A tryptophan on one of the target's helices offers a binder a broad aromatic face, with small hydrophobic side chains nearby and charged residues around the rim. The target is a putative zinc- or iron-chelating domain-containing protein from Pseudomonas, possibly a single domain of it, and the binder is a 75-residue miniprotein. Every structure and effect described here comes from a prediction model, and real binding may differ.

Target sequence: MSGLALIPVAQIEALQDDVIVQGGRNKRAMFDAAPWLADLDQEVFSAAQQPGSQRAKYNRLKKLADRVSAAAEPHVACRKGCSECCNIAVVITSFEAELIGEVIRKKPLKVGVRHDDLSLREKYFGQPCTFLRNGMCSIYADRPLACRTHFNLSDTSLFCSTEIPPEDSRVPNLDFRAFWASYGIAFYDAPRADIREFFPGKG

Starting binder: MEEEITFRFYDSKEGEYVEATISKSNFEKLQSLLYERMYEFIKKNGDDDILPYDGDILDIVNDKLAEILKEIEEE

Structure prediction before any mutation:
């Protein structure tokens, strides 16, 4: 049972409205401080279209994601030690799984059938990531792109909790659709699955 | 007779990855068109306060890839 079920509906709706307003305000402040973000979509498409190996394209996208993360840091509710996003689905490609495998010296499992992303979100909601250890990501420096683009632009971490049903959650973020389109085009042939499908661990 | 490229992509109608073979020039055209159409799709659908999940965009890429491939094959 979600902890949100113990809060009156009107109070939850007011909290939802509050974080949407906060998200808009914090996004504006972020763009005022980092005006290059207005061109992010074009920079992402340009980086993905440059010639090079899949690894070179991935590294360009990763550098852009890290640059966005640096710009977002003063404006997000996410704080050091927050691990709520390590308890939701983390969809990665087989290419990313191979990169992680190189770092941890373990071969990822093969995934033969593409999983529907919605079903993965449902299956892994509230389930700790394979690499969540003692409240921290054990592969933080080598996080996949999904973990580098997951922000909460509100003033509160309330809706990051997996005690709140996904349909009631409001976690305002940047518009990463061009980023994901570029990634999908560059890696069109790589099967996708949750990180736990590639690295199930003990759990 | 042009050099050909064999590649795999997800076909949502088949529910699995399938192979296709087209000329190298048509493969480059496919990729160029895919970027163009995704850019147009994103511009048309605007910045809403509620954005689609990442996977929805990736599924749209797969669908547009299949559409463009069919167009190229039909000439």
């Amino acid at each position: 049972m979600s902890g949100l079920a113990l809060i009156p509906v009107a109070q939850i709706e007011a909290l939802q409205d509050d974080v949407i307003v906060q998200g808009g305000r914090n996004k504006r402040a972020m763009f005022d401080a980092a005006p290059w973000l207005a061109d992010l979509d074009q920079e992402v498409f340009s980086a993905a279209q440059q010639p090079g190996s899949q690894r070179a394209k991935y590294n360009r996208l990763k550098k852009l994601a890290d640059r966005v993360s640096a710009a977002a840091e003063p404006h997000v509710a996410c704080r050091k030690g927050c691990s709520e996003c390590c308890n939701i689905a983390v969809v990665i490609t087989s290419f990313e799984a191979e990169l992680i495998g190189e770092v941890i010296r373990k071969k990822p499992l093969k995934v033969g059938v593409r999983h529907d992303d919605l079903s993965l979100r449902e299956k892994y909601f509230g389930q700790p990531c394979t690499f969540l250890r003692n409240g921290m990501c054990s592969i933080y420096a080598d996080r996949p792109l999904a973990c580098r683009t997951h922000f909460n632009l509100s003033d509160t971490s309330l809706f990051c909790s997996t005690e709140i049903p996904p349909e009631d959650s409001r976690v305002p973020n940047l518009d990463f659709r061009a980023f994901w389109a570029s990634y999908g085009i560059a890696f069109y042939d790589a099967p996708r699955a949750d990180i736990r499908e590639f690295f199930p661990g003990k759990g | 007779m042009e050099e050909e490229i064999t590649f795999r992509f997800y076909d949502s109608k088949e529910g699995e990855y399938v192979e296709a073979t087209i000329s190298k020039s048509n493969f480059e055209k496919l990729q160029s068109l895919l970027y163009e159409r995704m850019y147009e799709f994103i511009k048309k659908n605007g910045d809403d306060d509620i954005l689609p999940y990442d996977g929805d965009i990736l599924d749209i890429v797969n669908d547009k890839l299949a559409e463009i491939l069919k167009e190229i094959e039909e000439e």

The binder meets the target with two strands, two helices and a connecting loop. Every swap is in the binder, and each design is made from, and compared with, the best design so far, initially the starting binder.

## Design 1: Y35R and N62S

With Y35R and N62S, the ranking is about unchanged. Y35, on the first helix, lies against target F45, A48, Q49 and I185 and hydrogen-bonds to the A48 backbone. Arginine keeps Q49 and I185, so the ring appears dispensable. Position 62 only grazes the target with either side chain.

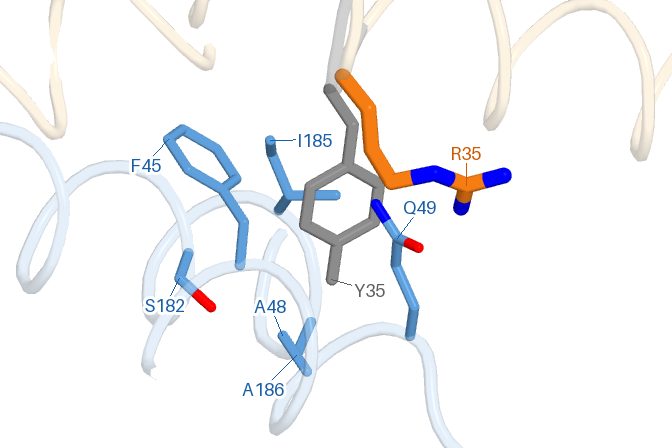
Y35R near target F45, A48, Q49 and I185, with the old side chain gray, the new one orange and the target's residues blue. Throughout, dashed lines are the polar contacts of just the one model drawn; a bond that most other predictions lack is treated as absent in the text.

## Design 2: F27L and M38K

The pair F27L and M38K is predicted to bind far worse. On the first helix, F27 originally rests on target Y188, and M38 on target A181 and I185. The variant cannot be placed confidently. A charged lysine against that nonpolar patch is a plausible cause, as is losing the ring at 27.

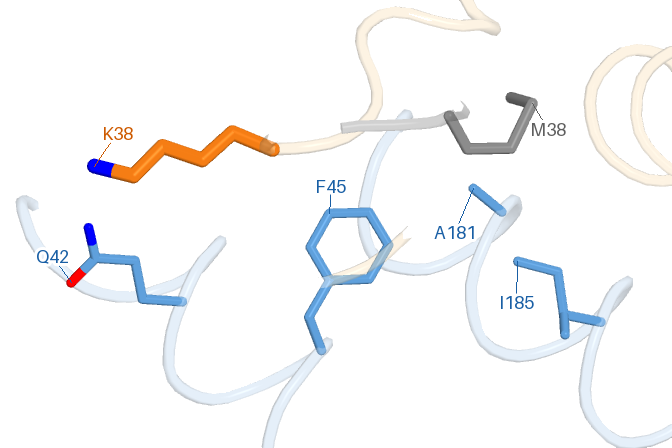
M38K, laid onto the earlier pose, near target F45, A181 and I185.

## Design 3: L51I and D59I

Computed binding goes down with L51I and D59I. In the loop, I51 keeps leucine's contact with target D175 and adds L174. On the second helix, I59 trades a salt bridge with target R192 for packing against H115. Losing that charge pair may matter while the binder has no other bridge to R192.

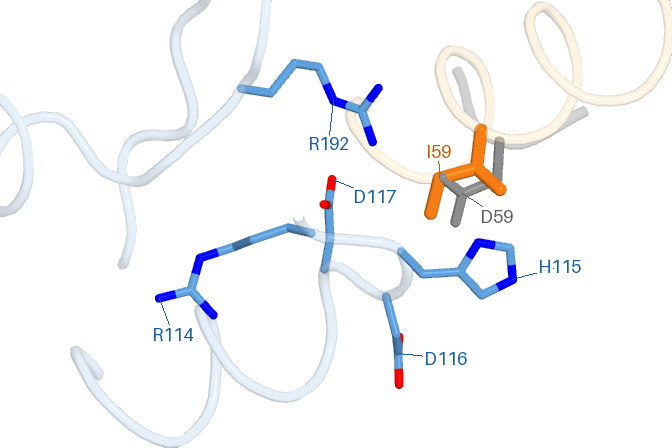
D59I near target H115, D117 and R192.

## Design 4: I57G and D59E

Combining I57G with D59E is far inferior by the score. I57, on the second helix, nestles against target R177, W180 and A181, which glycine hardly reaches. E59 keeps the charge but finds no steady partner, and the binder shifts. Glycine probably both leaves a gap and loosens the helix, though neither swap is tested alone.

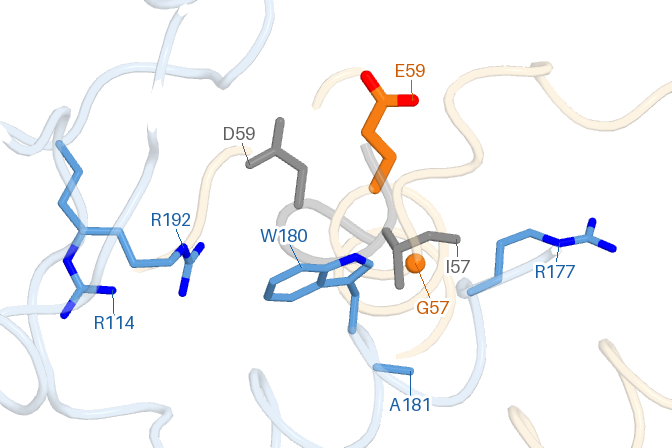
I57G and D59E near target R177, W180, A181 and R192.

## Design 5: R8V and Y53A

R8V with Y53A ranks worse. Position 8, on the first strand, barely meets the target either way. In the loop, Y53 leans on target R121, whereas alanine only brushes it and D117. Binder Y17 also loses its hydrogen bond to the target A190 backbone. Either loss could contribute.

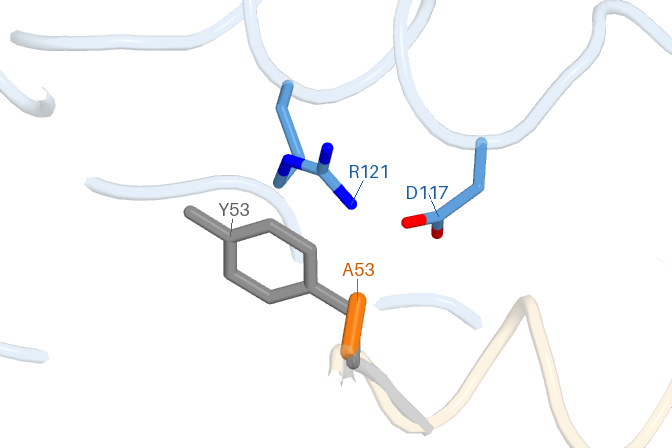
Y53A near target D117 and R121.

## Design 6: F7S and Y39L

F7S and Y39L leave computed binding about level. Serine replaces a ring packed against target Y188 but still touches and now hydrogen-bonds to it, while binder F9 moves into contact. L39 covers target F45 as tyrosine does. Neither position seems to require an aromatic.

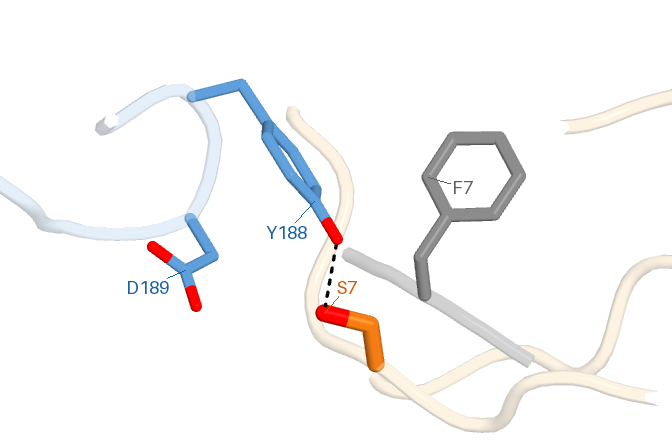
F7S near target Y188 and D189.

## Design 7: F27W and I42P

The design carrying F27W and I42P ranks far worse. W27 lies against target I185 instead of Y188. I42 touches target F45, R177 and A178, but proline holds none of them. Since proline lacks the backbone NH that a helix needs, distortion of the first helix is a likely contributor.

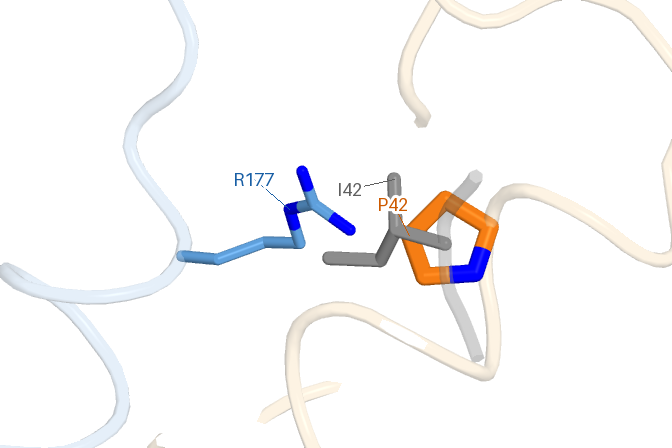
I42P near target R177, with the old binder laid onto the new pose.

## Design 8: Y39F and I57Q

Y39F plus I57Q is predicted to bind about equally well. F39 stays on target F45 and adds Q42. The pose shifts, and Q57 leaves target W180 and A181 to hydrogen-bond with the backbone of L174, F176 and R177. Polar bonds apparently can replace isoleucine's packing, an option glycine's missing side chain rules out.

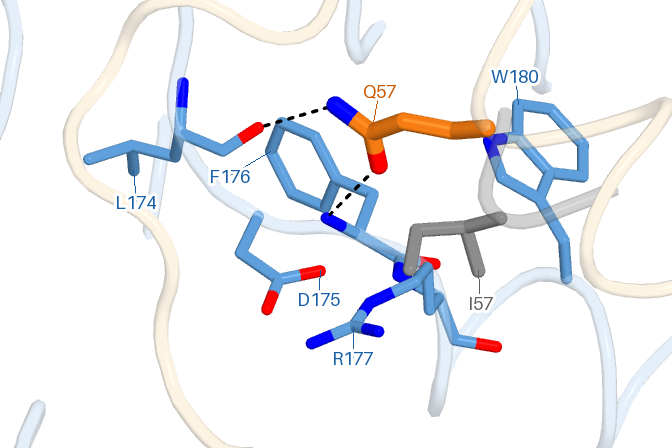
I57Q near target L174, F176 and R177, with the old binder laid onto the new pose.

## Design 9: Y53S and D59F

Y53S and D59F together are inferior by the score. S53 replaces ring packing with hydrogen bonds to target D117 and R121. F59 spreads over target D116, D117 and R192 but cannot form a salt bridge. As in design 3, the binder gives up its charge pair with R192, which may explain the drop.

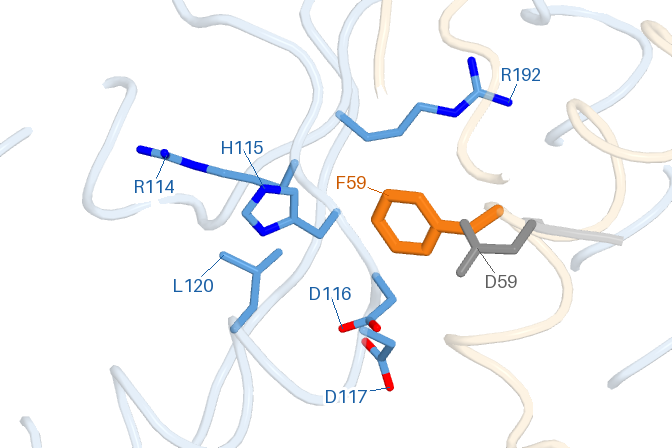
D59F near target D116, D117 and R192.

## Design 10: D54Q and N62D

With D54Q and N62D, computed binding goes up. Both lie on the second helix. D54 touches and hydrogen-bonds to target W180, while glutamine rests on R177 instead. N62 hardly reaches target R192, but aspartate forms salt bridges with both R114 and R192, and the binder's L58 backbone gains a hydrogen bond to R192. Matching these arginines with an acid is the likeliest benefit, although the swaps are not separated. Both carry forward into the best design so far.

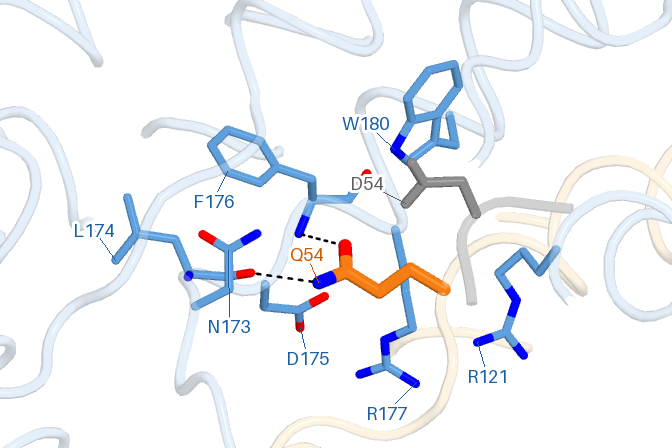
D54Q near target R177 and W180.

## Design 11: D48N and Q54R

D48N and Q54R make little difference to the ranking. Loop position 48 goes from no steady contact to grazing target D175 and R177. R54 leaves target R177 for V91 and W180. Position 54 seems to accept different long polar side chains.

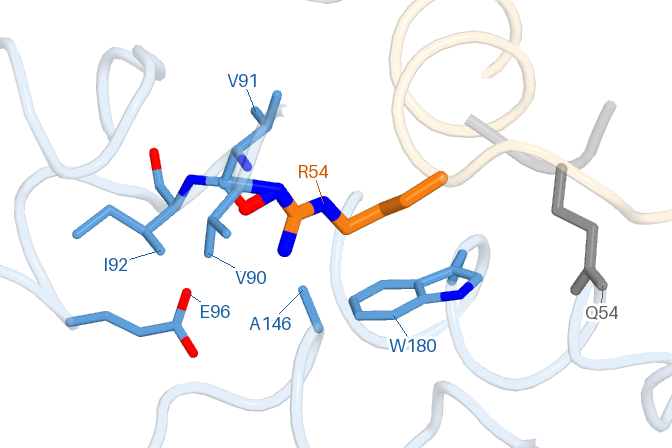
Q54R near target V91 and W180, with the old binder laid onto the new pose.

## Design 12: L34F and Y53H

L34F with Y53H is predicted to bind far worse. F34, on the first helix, keeps leucine's contact with target I185 and adds A181, while binder M38 loses I185. H53 retains target R121 but loses D117. The ring at 34 may crowd a snug patch, though the contacts do not fully explain so large a fall.

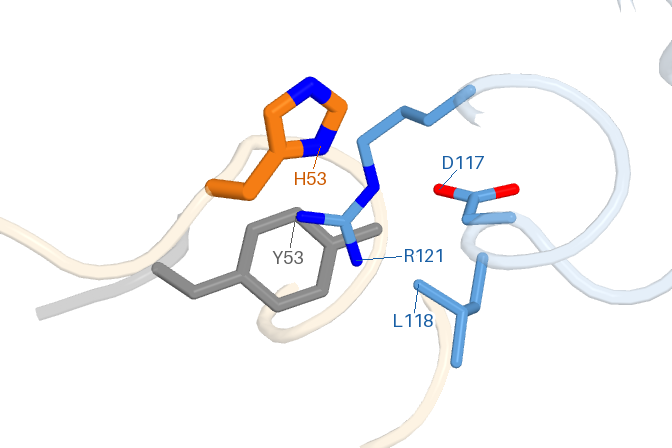
Y53H near target D117 and R121.

## Design 13: M38Y and L58W

Computed binding goes down sharply with M38Y and L58W. Y38 keeps target A181 but exchanges I185 for R177. L58 sits against target W180 and R192, and tryptophan extends to V91, T93, Y183 and G184. Meanwhile binder Y17, N45 and D47 lose contacts, suggesting that the added bulk unseats other parts of the interface.

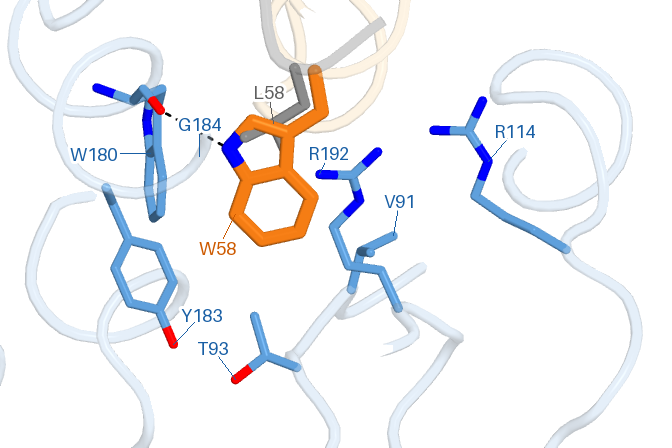
L58W near target V91, W180, Y183 and R192.

## Design 14: Y10R and D59Y

Y10R and D59Y rank about level with the best design so far. On the first strand, R10 exchanges packing on target R114 for hydrogen bonds to its backbone and H115, but approaches the like-charged R192. Y59 gives up its salt bridge, lies along target R114 to D117 and hydrogen-bonds to D117. With binder D62 present, the acid at 59 may matter less.

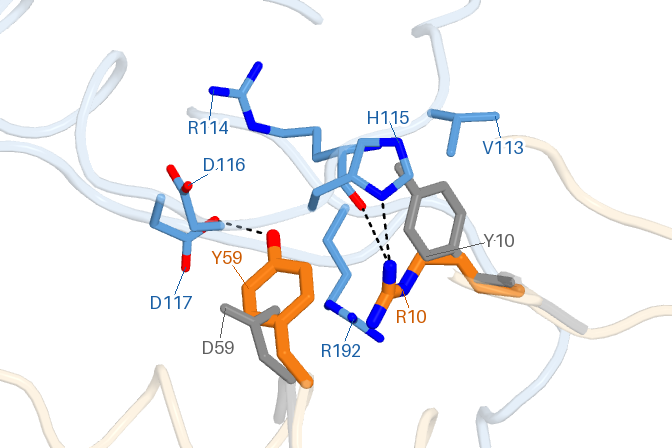
D59Y and Y10R near target R114, H115, D117 and R192.

## Design 15: Y53S and G55V

The combination of Y53S and G55V is superior by the score. S53 hydrogen-bonds to target D117, replacing tyrosine's packing on D117 and R121. On the second helix, G55 scarcely touches the target, whereas valine reaches V91 and D117. Binder Q54 also gains a hydrogen bond to the target V91 backbone. Valine plausibly fills empty space, but Y53S also appears in the lower-ranked design 9, so its share is uncertain. Both swaps join the best design so far.

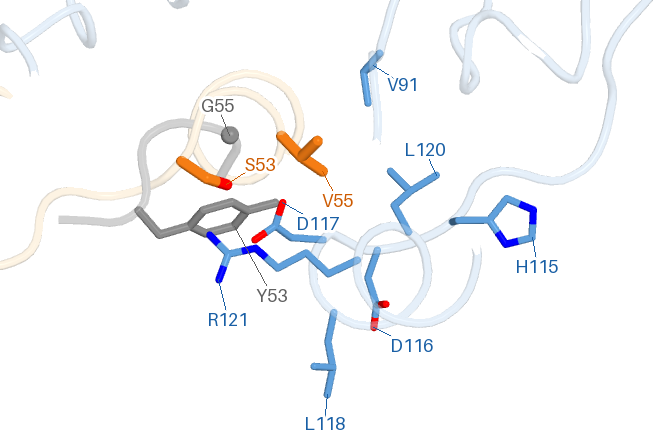
G55V and Y53S near target V91, D117 and R121.

## Design 16: D59N and I60A

D59N with I60A ranks worse. D59 by now bridges target R114 and R192, while N59 holds no steady contact, and binder Y17 loses its hold on target R114, D189 and A190. Position 60 makes no lasting target contact either way, so any effect of alanine is probably indirect.

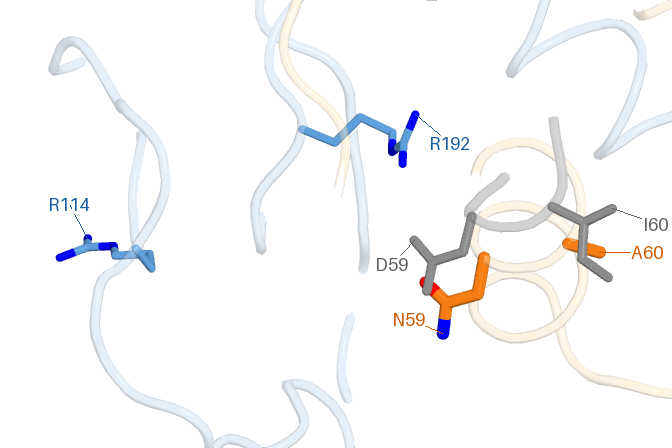
D59N and I60A near target R114 and R192.

## Design 17: Q31M and D59N

Computed binding holds about steady with Q31M and D59N. On the first helix, M31 settles against target Y188, which glutamine only skims. This time N59 hydrogen-bonds with target R114, H115 and R192, and binder D63 gains a salt bridge to R114, perhaps compensating for the lost charge.

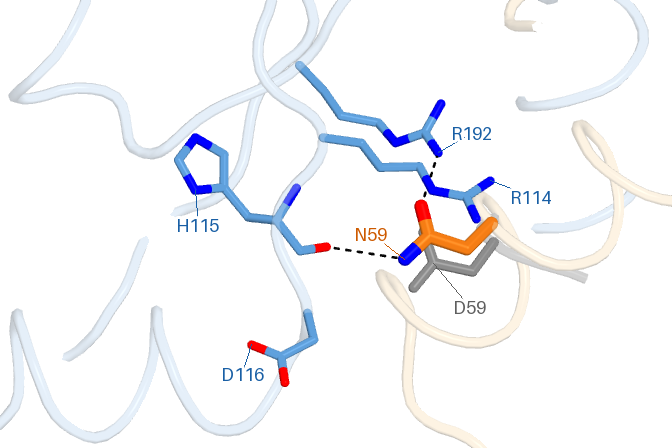
D59N near target R114, H115 and R192.

## Design 18: P52L and D59N

P52L with D59N is neither superior nor inferior by the score. In the loop, leucine loosens proline's contact with target R177. N59 and binder D63 form the same bonds as in design 17. Two level results with D59N suggest that I60A contributes to the drop in design 16.

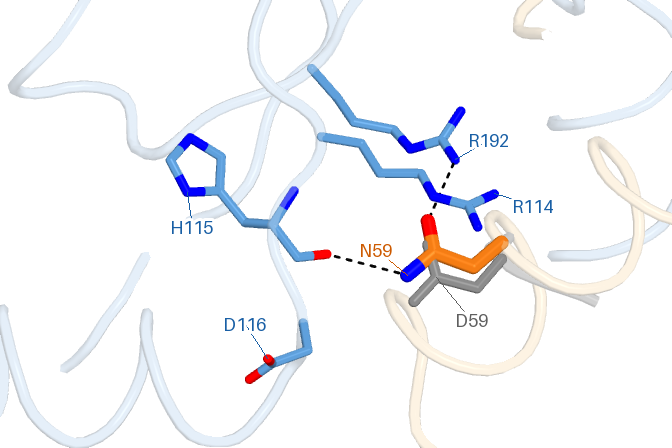
D59N beside target R114, H115, D116 and R192.

## What the target wants

Design 15 is the best overall, carrying Y53S, D54Q, G55V and N62D. It ranks better than the starting binder, and its interface is predicted with confidence.

Final binder: MEEEITFRFYDSKEGEYVEATISKSNFEKLQSLLYERMYEFIKKNGDDDILPSQVDILDIVDDKLAEILKEIEEE

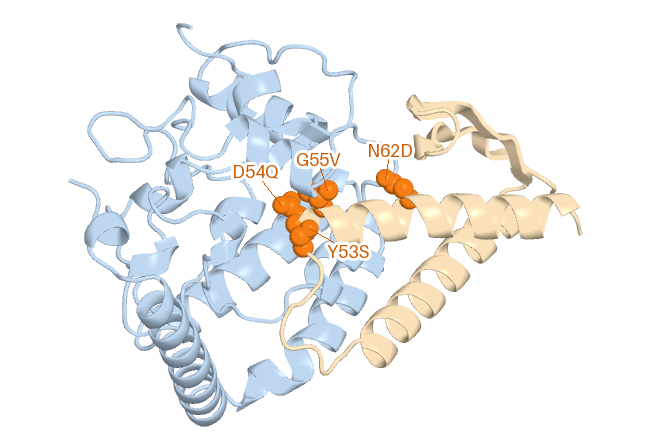
The final complex, with the target pale blue, the binder pale orange and the side chains that differ from the start as orange spheres.

Because swaps come in pairs, individual preferences remain inferences. The predictions favor medium-sized hydrophobic side chains at binder L34, M38, I42, I57, L58 and V61, covering the target helix from R177 to I185, with F27 and L65 against target Y188. They also favor acids at binder 59 and 62 facing target R114 and R192, although 59 can be tyrosine or asparagine in some designs that have D62. Near target V91 and D117, the favored combination is a small hydrogen-bonding serine at 53, a long polar residue at 54 and valine at 55.

Binder positions 7, 35 and 39 tolerate change. The changes to avoid are those seen in the steepest predicted losses: large rings at 34, 38 or 58, lysine at 38, replacement of F27, and proline or glycine at the helical contacts 42 and 57.